Scientist: The target is free methionine-R-sulfoxide reductase from Mycoplasmatota.

Target sequence: MKDYQNLIAGEKKIYSILANTSAYIWEKYANLNWAGFYVNEDNCLYLHAFQGKVACSSIEFNRGVCGHAATTRKTVVVDDVNSFEDHIVCDINSKSEVVIPIIVDEQLFGVLDIDAPVIARFDKQTVSELEQLVQILQREIANLLR

Starting minibinder: RHGLPSLEAFMRLVAFEEKFRPEEAIIEENGKSLSIDEKGTITIKGPLSEEEFDEHVEKIEEKYPN

In silico complex, binder last:
């Protein structure tokens, strides 16, 4: 992840970091149909920077894979989104999803949400790489908010 | 709603992992699985109904008794 760390090092604006992170993931990982961020404001997730098609503008903490990850503050990997009946259908072509919570200074900043148009896109190695990316991201956001 | 994995069941699984801290707790049946690892990452493989999800959580709790 040294190339990702170099990409966002010295950035001044959180939105720019989220936008370039979305683009970095989109380019690095084949066969995705959405990659982006929802940011927590007053216990609701609001759409921020992303790659992919039009998405839901907000997601409540009690709904969907994003809401479950935000509430539990744990990464959730779903092989088949139809097996998670409380998933939010923003794109009918999504088949699998990973959501990684972004924790800054012990508070939920938001979530990284990634969807793929094939079942079981997110194996353990891919999830581990994305979690390392989120750790780097969390440190950079924390630096900017100080 | 019937047939949905409940947020309550997710919270039970997370609380179990945080208390007992197994390296990985997994139930794998009929090509489907539910797991939680030492980081608390929850993985759902294959289509699990709400009932199947709850049963898998219960089996994890039984396999790693406190």
């Amino acid at each position: 992840m040294k190339d990702y760390q170099n990409l966002i090092a010295g950035e001044k604006k959180i939105y720019s970091i989220l936008a370039n992170t979305s683009a970095y993931i989109w380019e690095k990982y084949a066969n995705l149909n959405w990659a982006g961020f929802y940011v927590n404001e007053d216990n609701c997730l609001y759409l921020h920077a992303f790659q992919g098609k039009v998405a839901c503008s907000s997601i409540e903490f009690n709904r969907g894979v994003c809401g479950h990850a935000a509430t539990t503050r744990k990464t959730v990997v779903v092989d088949d989104v139809n097996s998670f009946e409380d998933h939010i259908v923003c794109d009918i072509n999504s088949k699998s999803e990973v959501v990684i919570p972004i924790i800054v200074d012990e508070q939920l900043f938001g979530v990284l949400d990634i969807d793929a148009p094939v079942i079981a896109r997110f194996d353990k190695q891919t999830v581990s790489e994305l979690e390392q990316l989120v750790q780097i991201l969390q440190r950079e956001i924390a630096n900017l908010l100080r | 709603r019937h047939g949905l994995p409940s947020l309550e069941a997710f919270m039970r699984l997370v609380a179990f992992e945080e208390k007992f801290r197994p390296e990985e707790a997994i139930i794998e049946e009929n090509g489907k699985s539910l797991s939680i690892d030492e980081k608390g990452t929850i993985t759902i493989k294959g289509p699990l109904s709400e009932e199947e999800f709850d049963e898998h959580v219960e089996k994890i709790e039984e396999k790693y008794p406190n």

Every verdict on binding comes from a predicted interface, so structures and outcomes alike are computed, not measured.

If I42R goes into the binder as the first step, is the complex more or less stable?

Colleague: Less stable, the prediction says. In the binder's third strand, I42 makes backbone hydrogen bonds with the backbone of target T75 and V77. With arginine there, the binder cannot be placed reliably. A long, charged side chain may disturb that strand pairing, so the starting design remains the current lead.

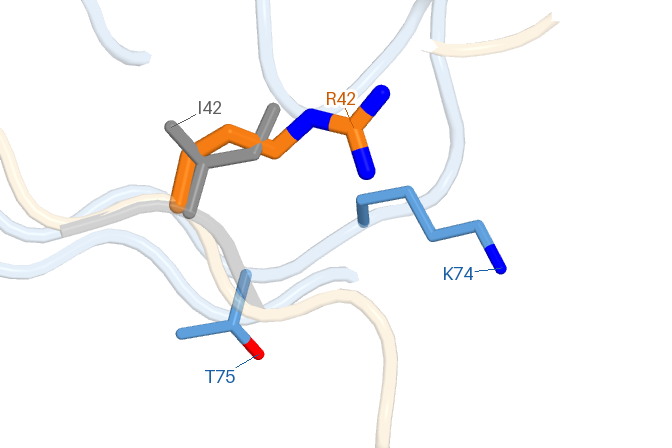
I42R near target K74 and T75, with the old side chain in gray, the new one in orange and target residues in blue. Dashes in these pictures mark polar contacts in a single prediction; the text counts only contacts that most of the models share.

Scientist: Would you keep the H2N variant or drop it?

Colleague: Keep it as the current lead; predicted binding improves. Both histidine and asparagine only graze target E85 from this loop position. The gains appear elsewhere: binder L4 settles against target F84, and the backbones of binder P5 and G46 hydrogen-bond to target H68 and D79, respectively. That suggests an indirect benefit to how the binder sits.

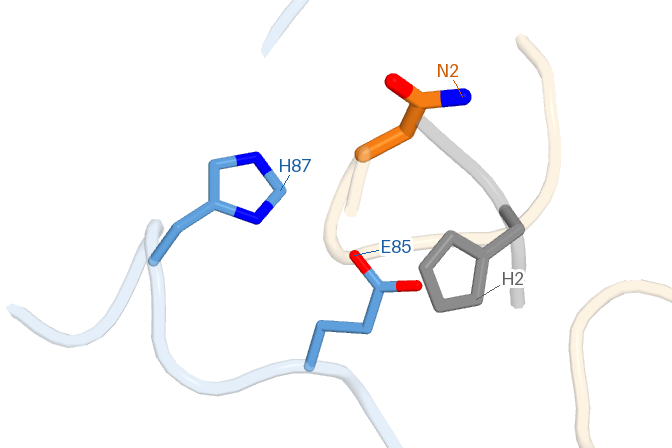
H2N near target E85 and H87, with the old binder overlaid on the new pose.

Scientist: Does K45E compromise recognition of the target?

Colleague: Yes, modelled recognition suffers, so the lysine stays. Binder K45, in the third strand, lies against target D79. Glutamate keeps that contact but puts one negative charge beside another, and repulsion is the likely cost.

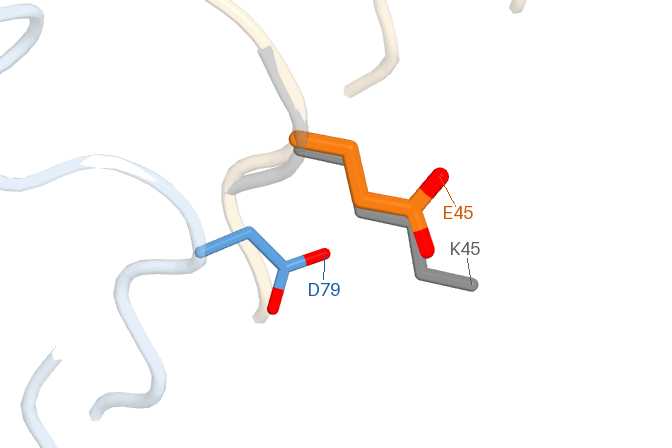
K45E beside target D79.

Scientist: I'm curious whether G3H leaves the target bound more firmly than the current lead does.

Colleague: No, about as firmly in the prediction, and it isn't carried forward. The binder's loop glycine just brushes target F84 and E85. Histidine rests against E85, but binder P5 loses its contact with target F84, so gain and loss may cancel.

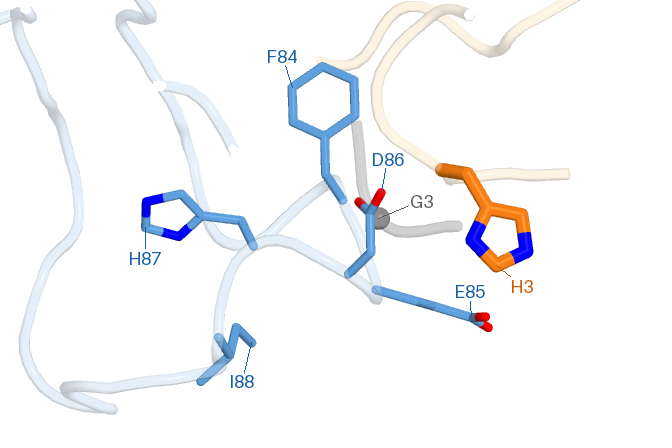
G3H alongside target F84, E85, D86, H87 and I88.

Scientist: After N2R, how well does this binder bind?

Colleague: About as well as before, by prediction, so N2 stays. Arginine could in principle pair with target E85, but like asparagine it only skims that residue, and no salt bridge appears.

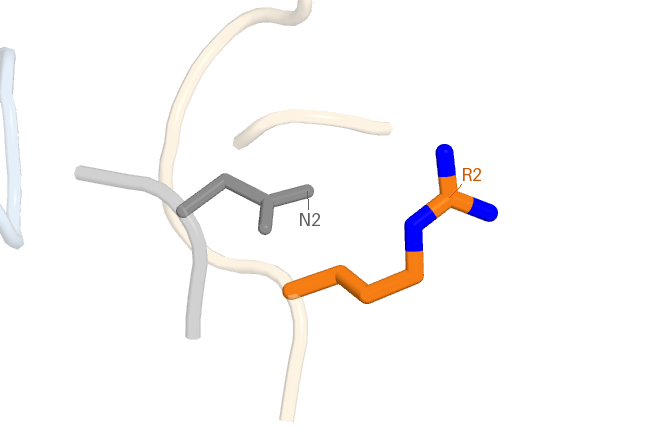
N2R with the old binder overlaid on the new pose and no target residue near enough to draw.

Scientist: What happens to binding when the binder carries G46Y?

Colleague: Predicted binding deteriorates sharply, and the edit is dropped. Binder G46 sits in the loop after the third strand, where its backbone hydrogen-bonds to target D79. The tyrosine variant has no trustworthy bound arrangement. Perhaps the ring doesn't fit, or the loop needs a backbone shape that glycine adopts more easily.

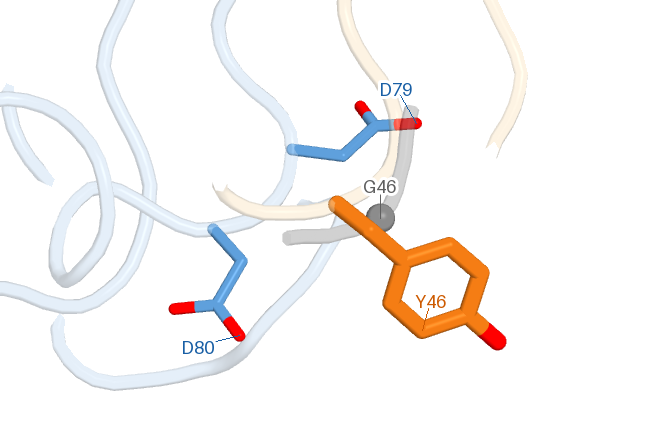
G46Y near target D79 and D80.

Scientist: With P47A in the binder, is the complex more or less stable?

Colleague: About equally stable, as modelled, so the current lead is unchanged. The loop proline rests on target S83, which alanine hardly reaches, and binder G46 loses its hydrogen bond to target D79. Neither contact seems decisive, which hints that the previous step's problem goes beyond losing that bond.

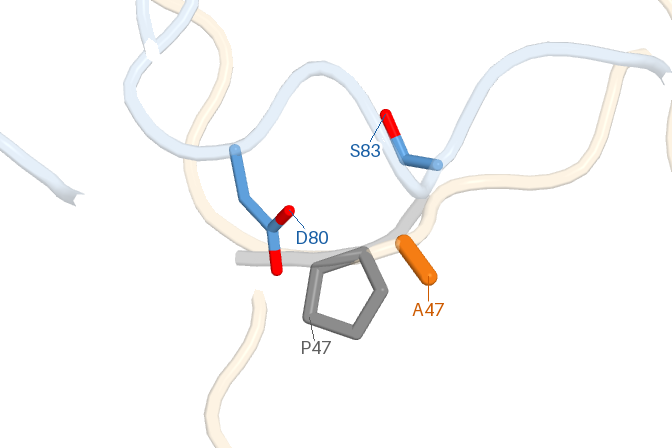
P47A near target D80 and S83.

Scientist: Is L7H one to keep or drop?

Colleague: Drop it; computed binding suffers. In the binder's first helix, L7 nestles against target H68 and T71. Histidine instead contacts target N62 and hydrogen-bonds to it. Binder P5 also comes off target F84, and binder G46 loses its bond to target D79. The new polar contact apparently cannot repay those losses.

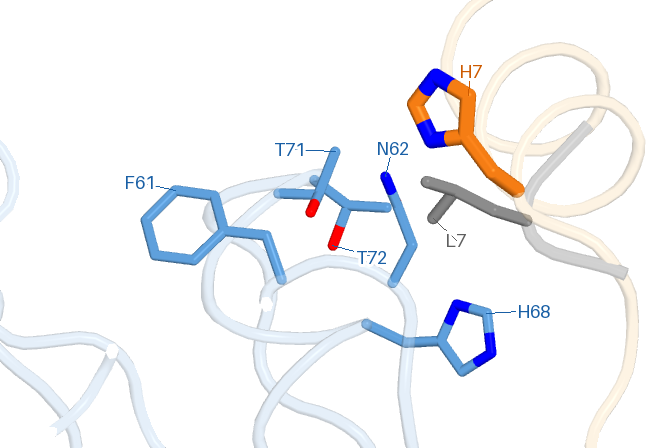
L7H among target F61, N62, H68, T71 and T72.

Scientist: Does G3I compromise recognition?

Colleague: No, predicted recognition is essentially unaffected, and glycine stays. Where binder G3 lightly touches target F84 and E85, isoleucine finds no lasting contact at all. A hydrophobic side chain presumably offers little without a surface to bury itself against.

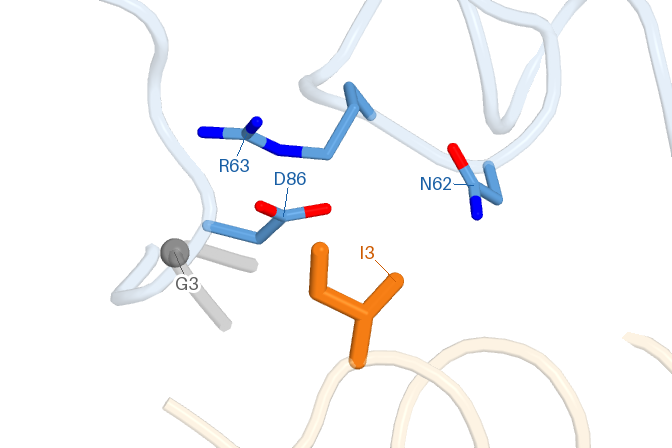
G3I with target N62, R63 and D86, the old binder overlaid on the new pose.

Scientist: I'm curious whether T41Q holds the target more firmly than the current lead.

Colleague: No, less firmly according to the prediction, so threonine stays. From the third strand, binder T41 leans on target T75 and hydrogen-bonds to target E131. Glutamine touches both T75 and V77 on the target but gives up that bond. The short hydroxyl side chain seems better placed for it than the longer amide.

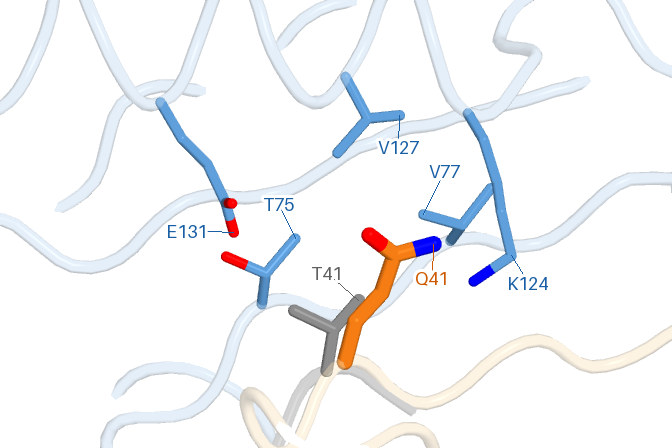
T41Q with target T75, V77, K124, V127 and E131.

Scientist: After L7I+P65A, how well does the binder bind?

Colleague: It is expected to bind better, and it becomes the current lead. Binder I7 keeps leucine's contacts with target H68 and T71 while adding target N62, which histidine reaches only by leaving the others. Binder M11 also gains contact with target T71. Position 65, in the binder's second helix, makes no persistent target contact as proline or alanine. The contacts point toward L7I, but neither edit appears alone, so the credit belongs to the pair.

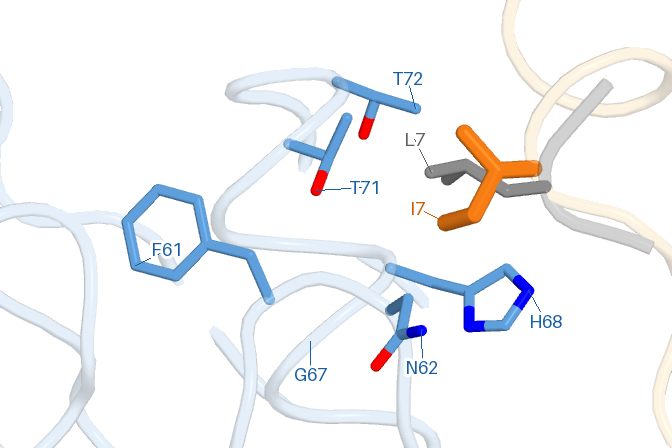
L7I among target F61, N62, G67, H68, T71 and T72.

Scientist: What happens to binding with L4F?

Colleague: Predicted binding improves, making this the current lead. In the binder's opening loop, L4 contacts target H68 and F84. Phenylalanine keeps both and extends to target G64, V65 and V78, so the larger ring probably fills this partly hydrophobic patch better. Nearby, binder N2 now rests against target E85, and their backbones hydrogen-bond.

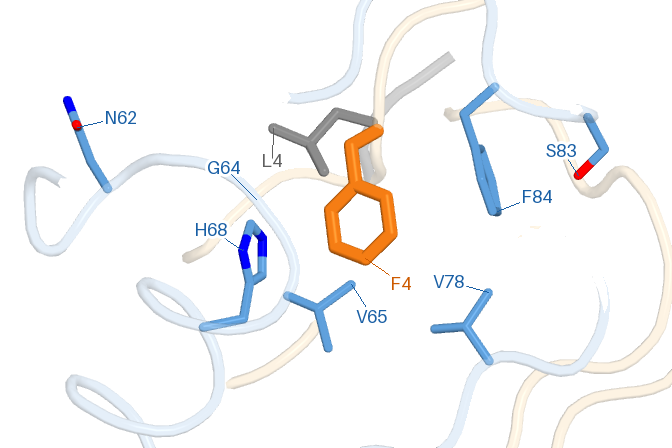
L4F among target residues including G64, V65, H68, V78 and F84.

Scientist: If V14Q goes in, is the complex more or less stable?

Colleague: Far less stable in the prediction, so valine stays. Either side chain lies against target T72 and K74 from the binder's first helix, but the surroundings change. Binder E18 loses its salt bridge to target K74, and binder I7 and F10 lose target N62 and T72, respectively. Binder I44 does gain contact with target F84. I infer that the longer, polar glutamine unsettles the fit along the helix.

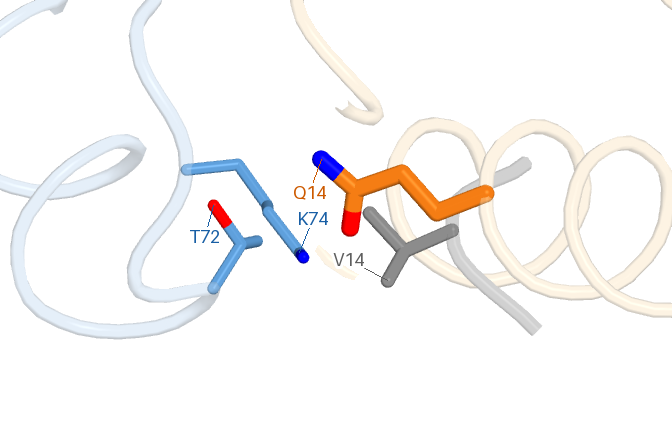
V14Q beside target T72 and K74.

Scientist: Would you keep G3L or drop it?

Colleague: Either way; modelled binding hardly shifts, and the current lead stands. Binder G3 only grazes target F84 and D86, whereas leucine sits against D86. Binder N2 gains a hydrogen bond to the backbone of target S83 but no longer rests against target E85. As with histidine at this position, contacts seem to be traded without a net benefit.

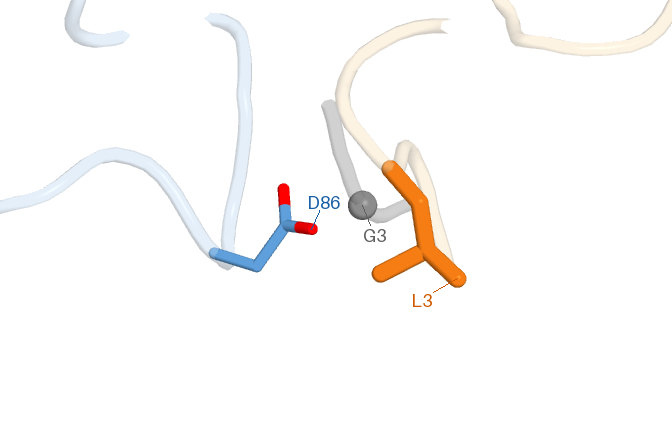
G3L beside target D86.

Scientist: Does G40L compromise recognition of the target?

Colleague: Yes, severely, as predicted, so it is dropped. Binder G40, in the third strand, makes only glancing contact with target K74 and T75, yet with leucine no dependable pose emerges. There may be no room for a side chain, or the binder's own fold may need glycine. A light contact doesn't mean a position is free to change.

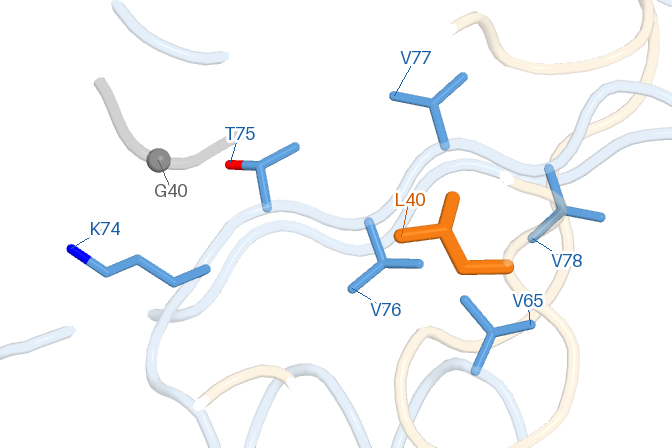
G40L overlaid on the earlier design's pose, with target V65 and K74 through V78.

Scientist: I'm curious whether N2I leaves the target more firmly bound.

Colleague: Yes, more firmly by prediction, and it becomes the current lead. Binder N2 rests on target E85 and pairs with its backbone. Isoleucine keeps that backbone bond, adds another with target S83, and lies against target F84 instead. Binder R1 also gains contact with target E85 and a hydrogen bond to the backbone of target N82, though binder F4 loses target G64. A hydrophobic side chain on the aromatic ring plausibly steadies the loop for these bonds.

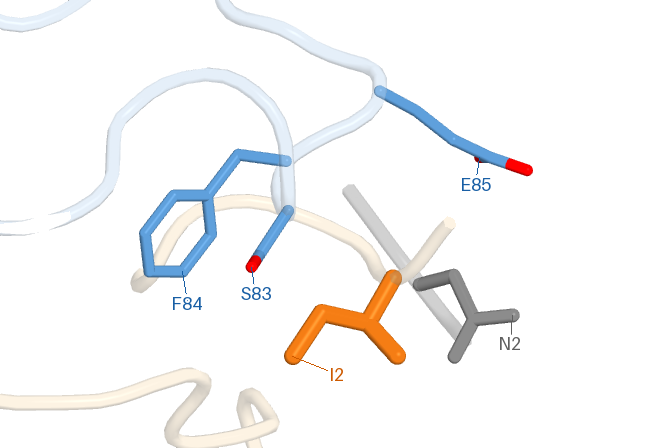
N2I alongside target S83, F84 and E85.

Scientist: After E18D+I42V, how well does it bind?

Colleague: Less well, the prediction says, so neither edit is kept. Both shorten a side chain. In the binder's first helix, D18 still forms the salt bridge with target K74, and in its third strand, V42 still pairs with target T75 and V77. Binder F10 loses contact with target T72, but this step cannot tell us which edit is responsible.

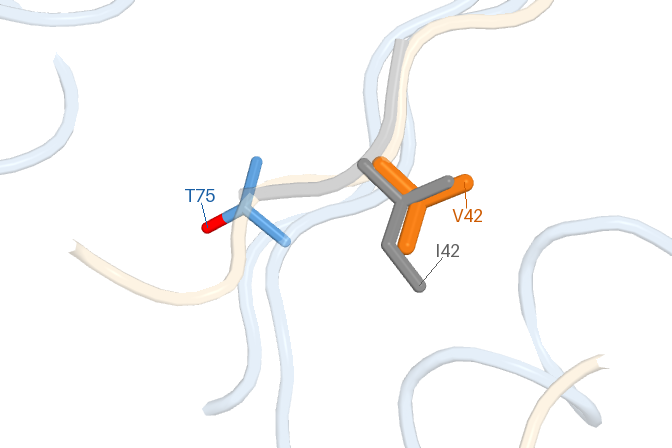
The I42V edit of E18D+I42V, near target T75.

Scientist: What happens to binding when the binder carries I42V alone?

Colleague: Computed binding deteriorates, so isoleucine stays. The backbone bonds to target T75 and V77 survive, but binder F10 and M11 both come away from target T72. Isoleucine's extra carbon may help support the helix against the target. This edit could account for the previous loss, leaving the effect of E18D unknown.

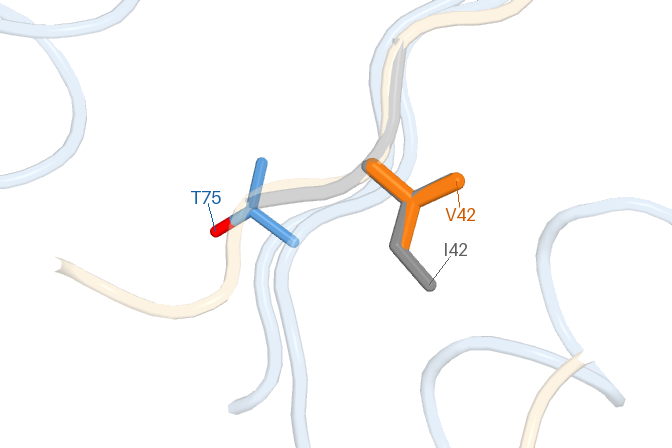
I42V alone, near target T75.

Scientist: Which design is best overall?

Colleague: The one carrying H2I+L4F+L7I+P65A, with position 2 changed by way of asparagine. It is predicted to bind far better than the starting design, and its interface is modelled with confidence.

Final sequence: RIGFPSIEAFMRLVAFEEKFRPEEAIIEENGKSLSIDEKGTITIKGPLSEEEFDEHVEKIEEKYAN

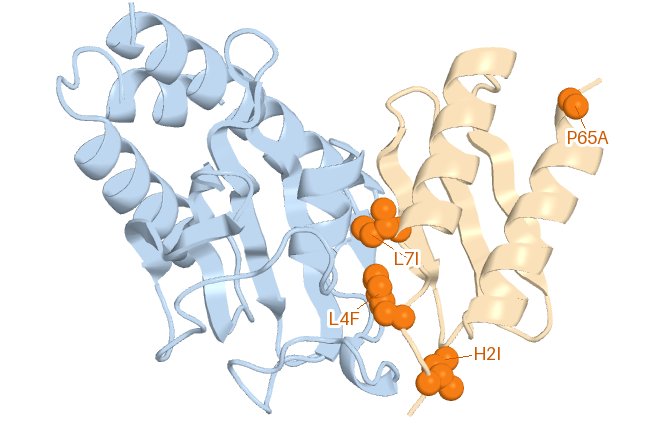
The whole final complex, with the target in pale blue, the binder in pale orange and side chains that differ from the start as orange spheres.

Scientist: So what does this target want from a binder?

Colleague: The predictions favor a paired strand, a snug helix and a hydrophobic opening loop. In the strand, binder I42 and I44 bond to the backbone of target T75, V77 and D79. Position 42 does better with isoleucine than with valine or arginine, and position 41 with threonine, which hydrogen-bonds to target E131, than with glutamine. Binder G40 and G46 are best kept, since the bulky replacements bring large predicted losses.

Along the helix, nonpolar binder I7, F10, M11 and V14 cover the target surface around H68, T71 and T72, and the polar edits L7H and V14Q are disfavored. In the loop, the predictions favor isoleucine at position 2 against target F84, and phenylalanine at position 4 against target V65, H68, V78 and F84. Binder positions 3 and 47 tolerate the replacements tried, without benefit.

Around these contacts, binder E18, E24 and K39 form salt bridges with target K74, K124 and E131, respectively, though no step isolates their worth. The predictions also favor keeping binder K45 and avoiding a negative charge beside target D79.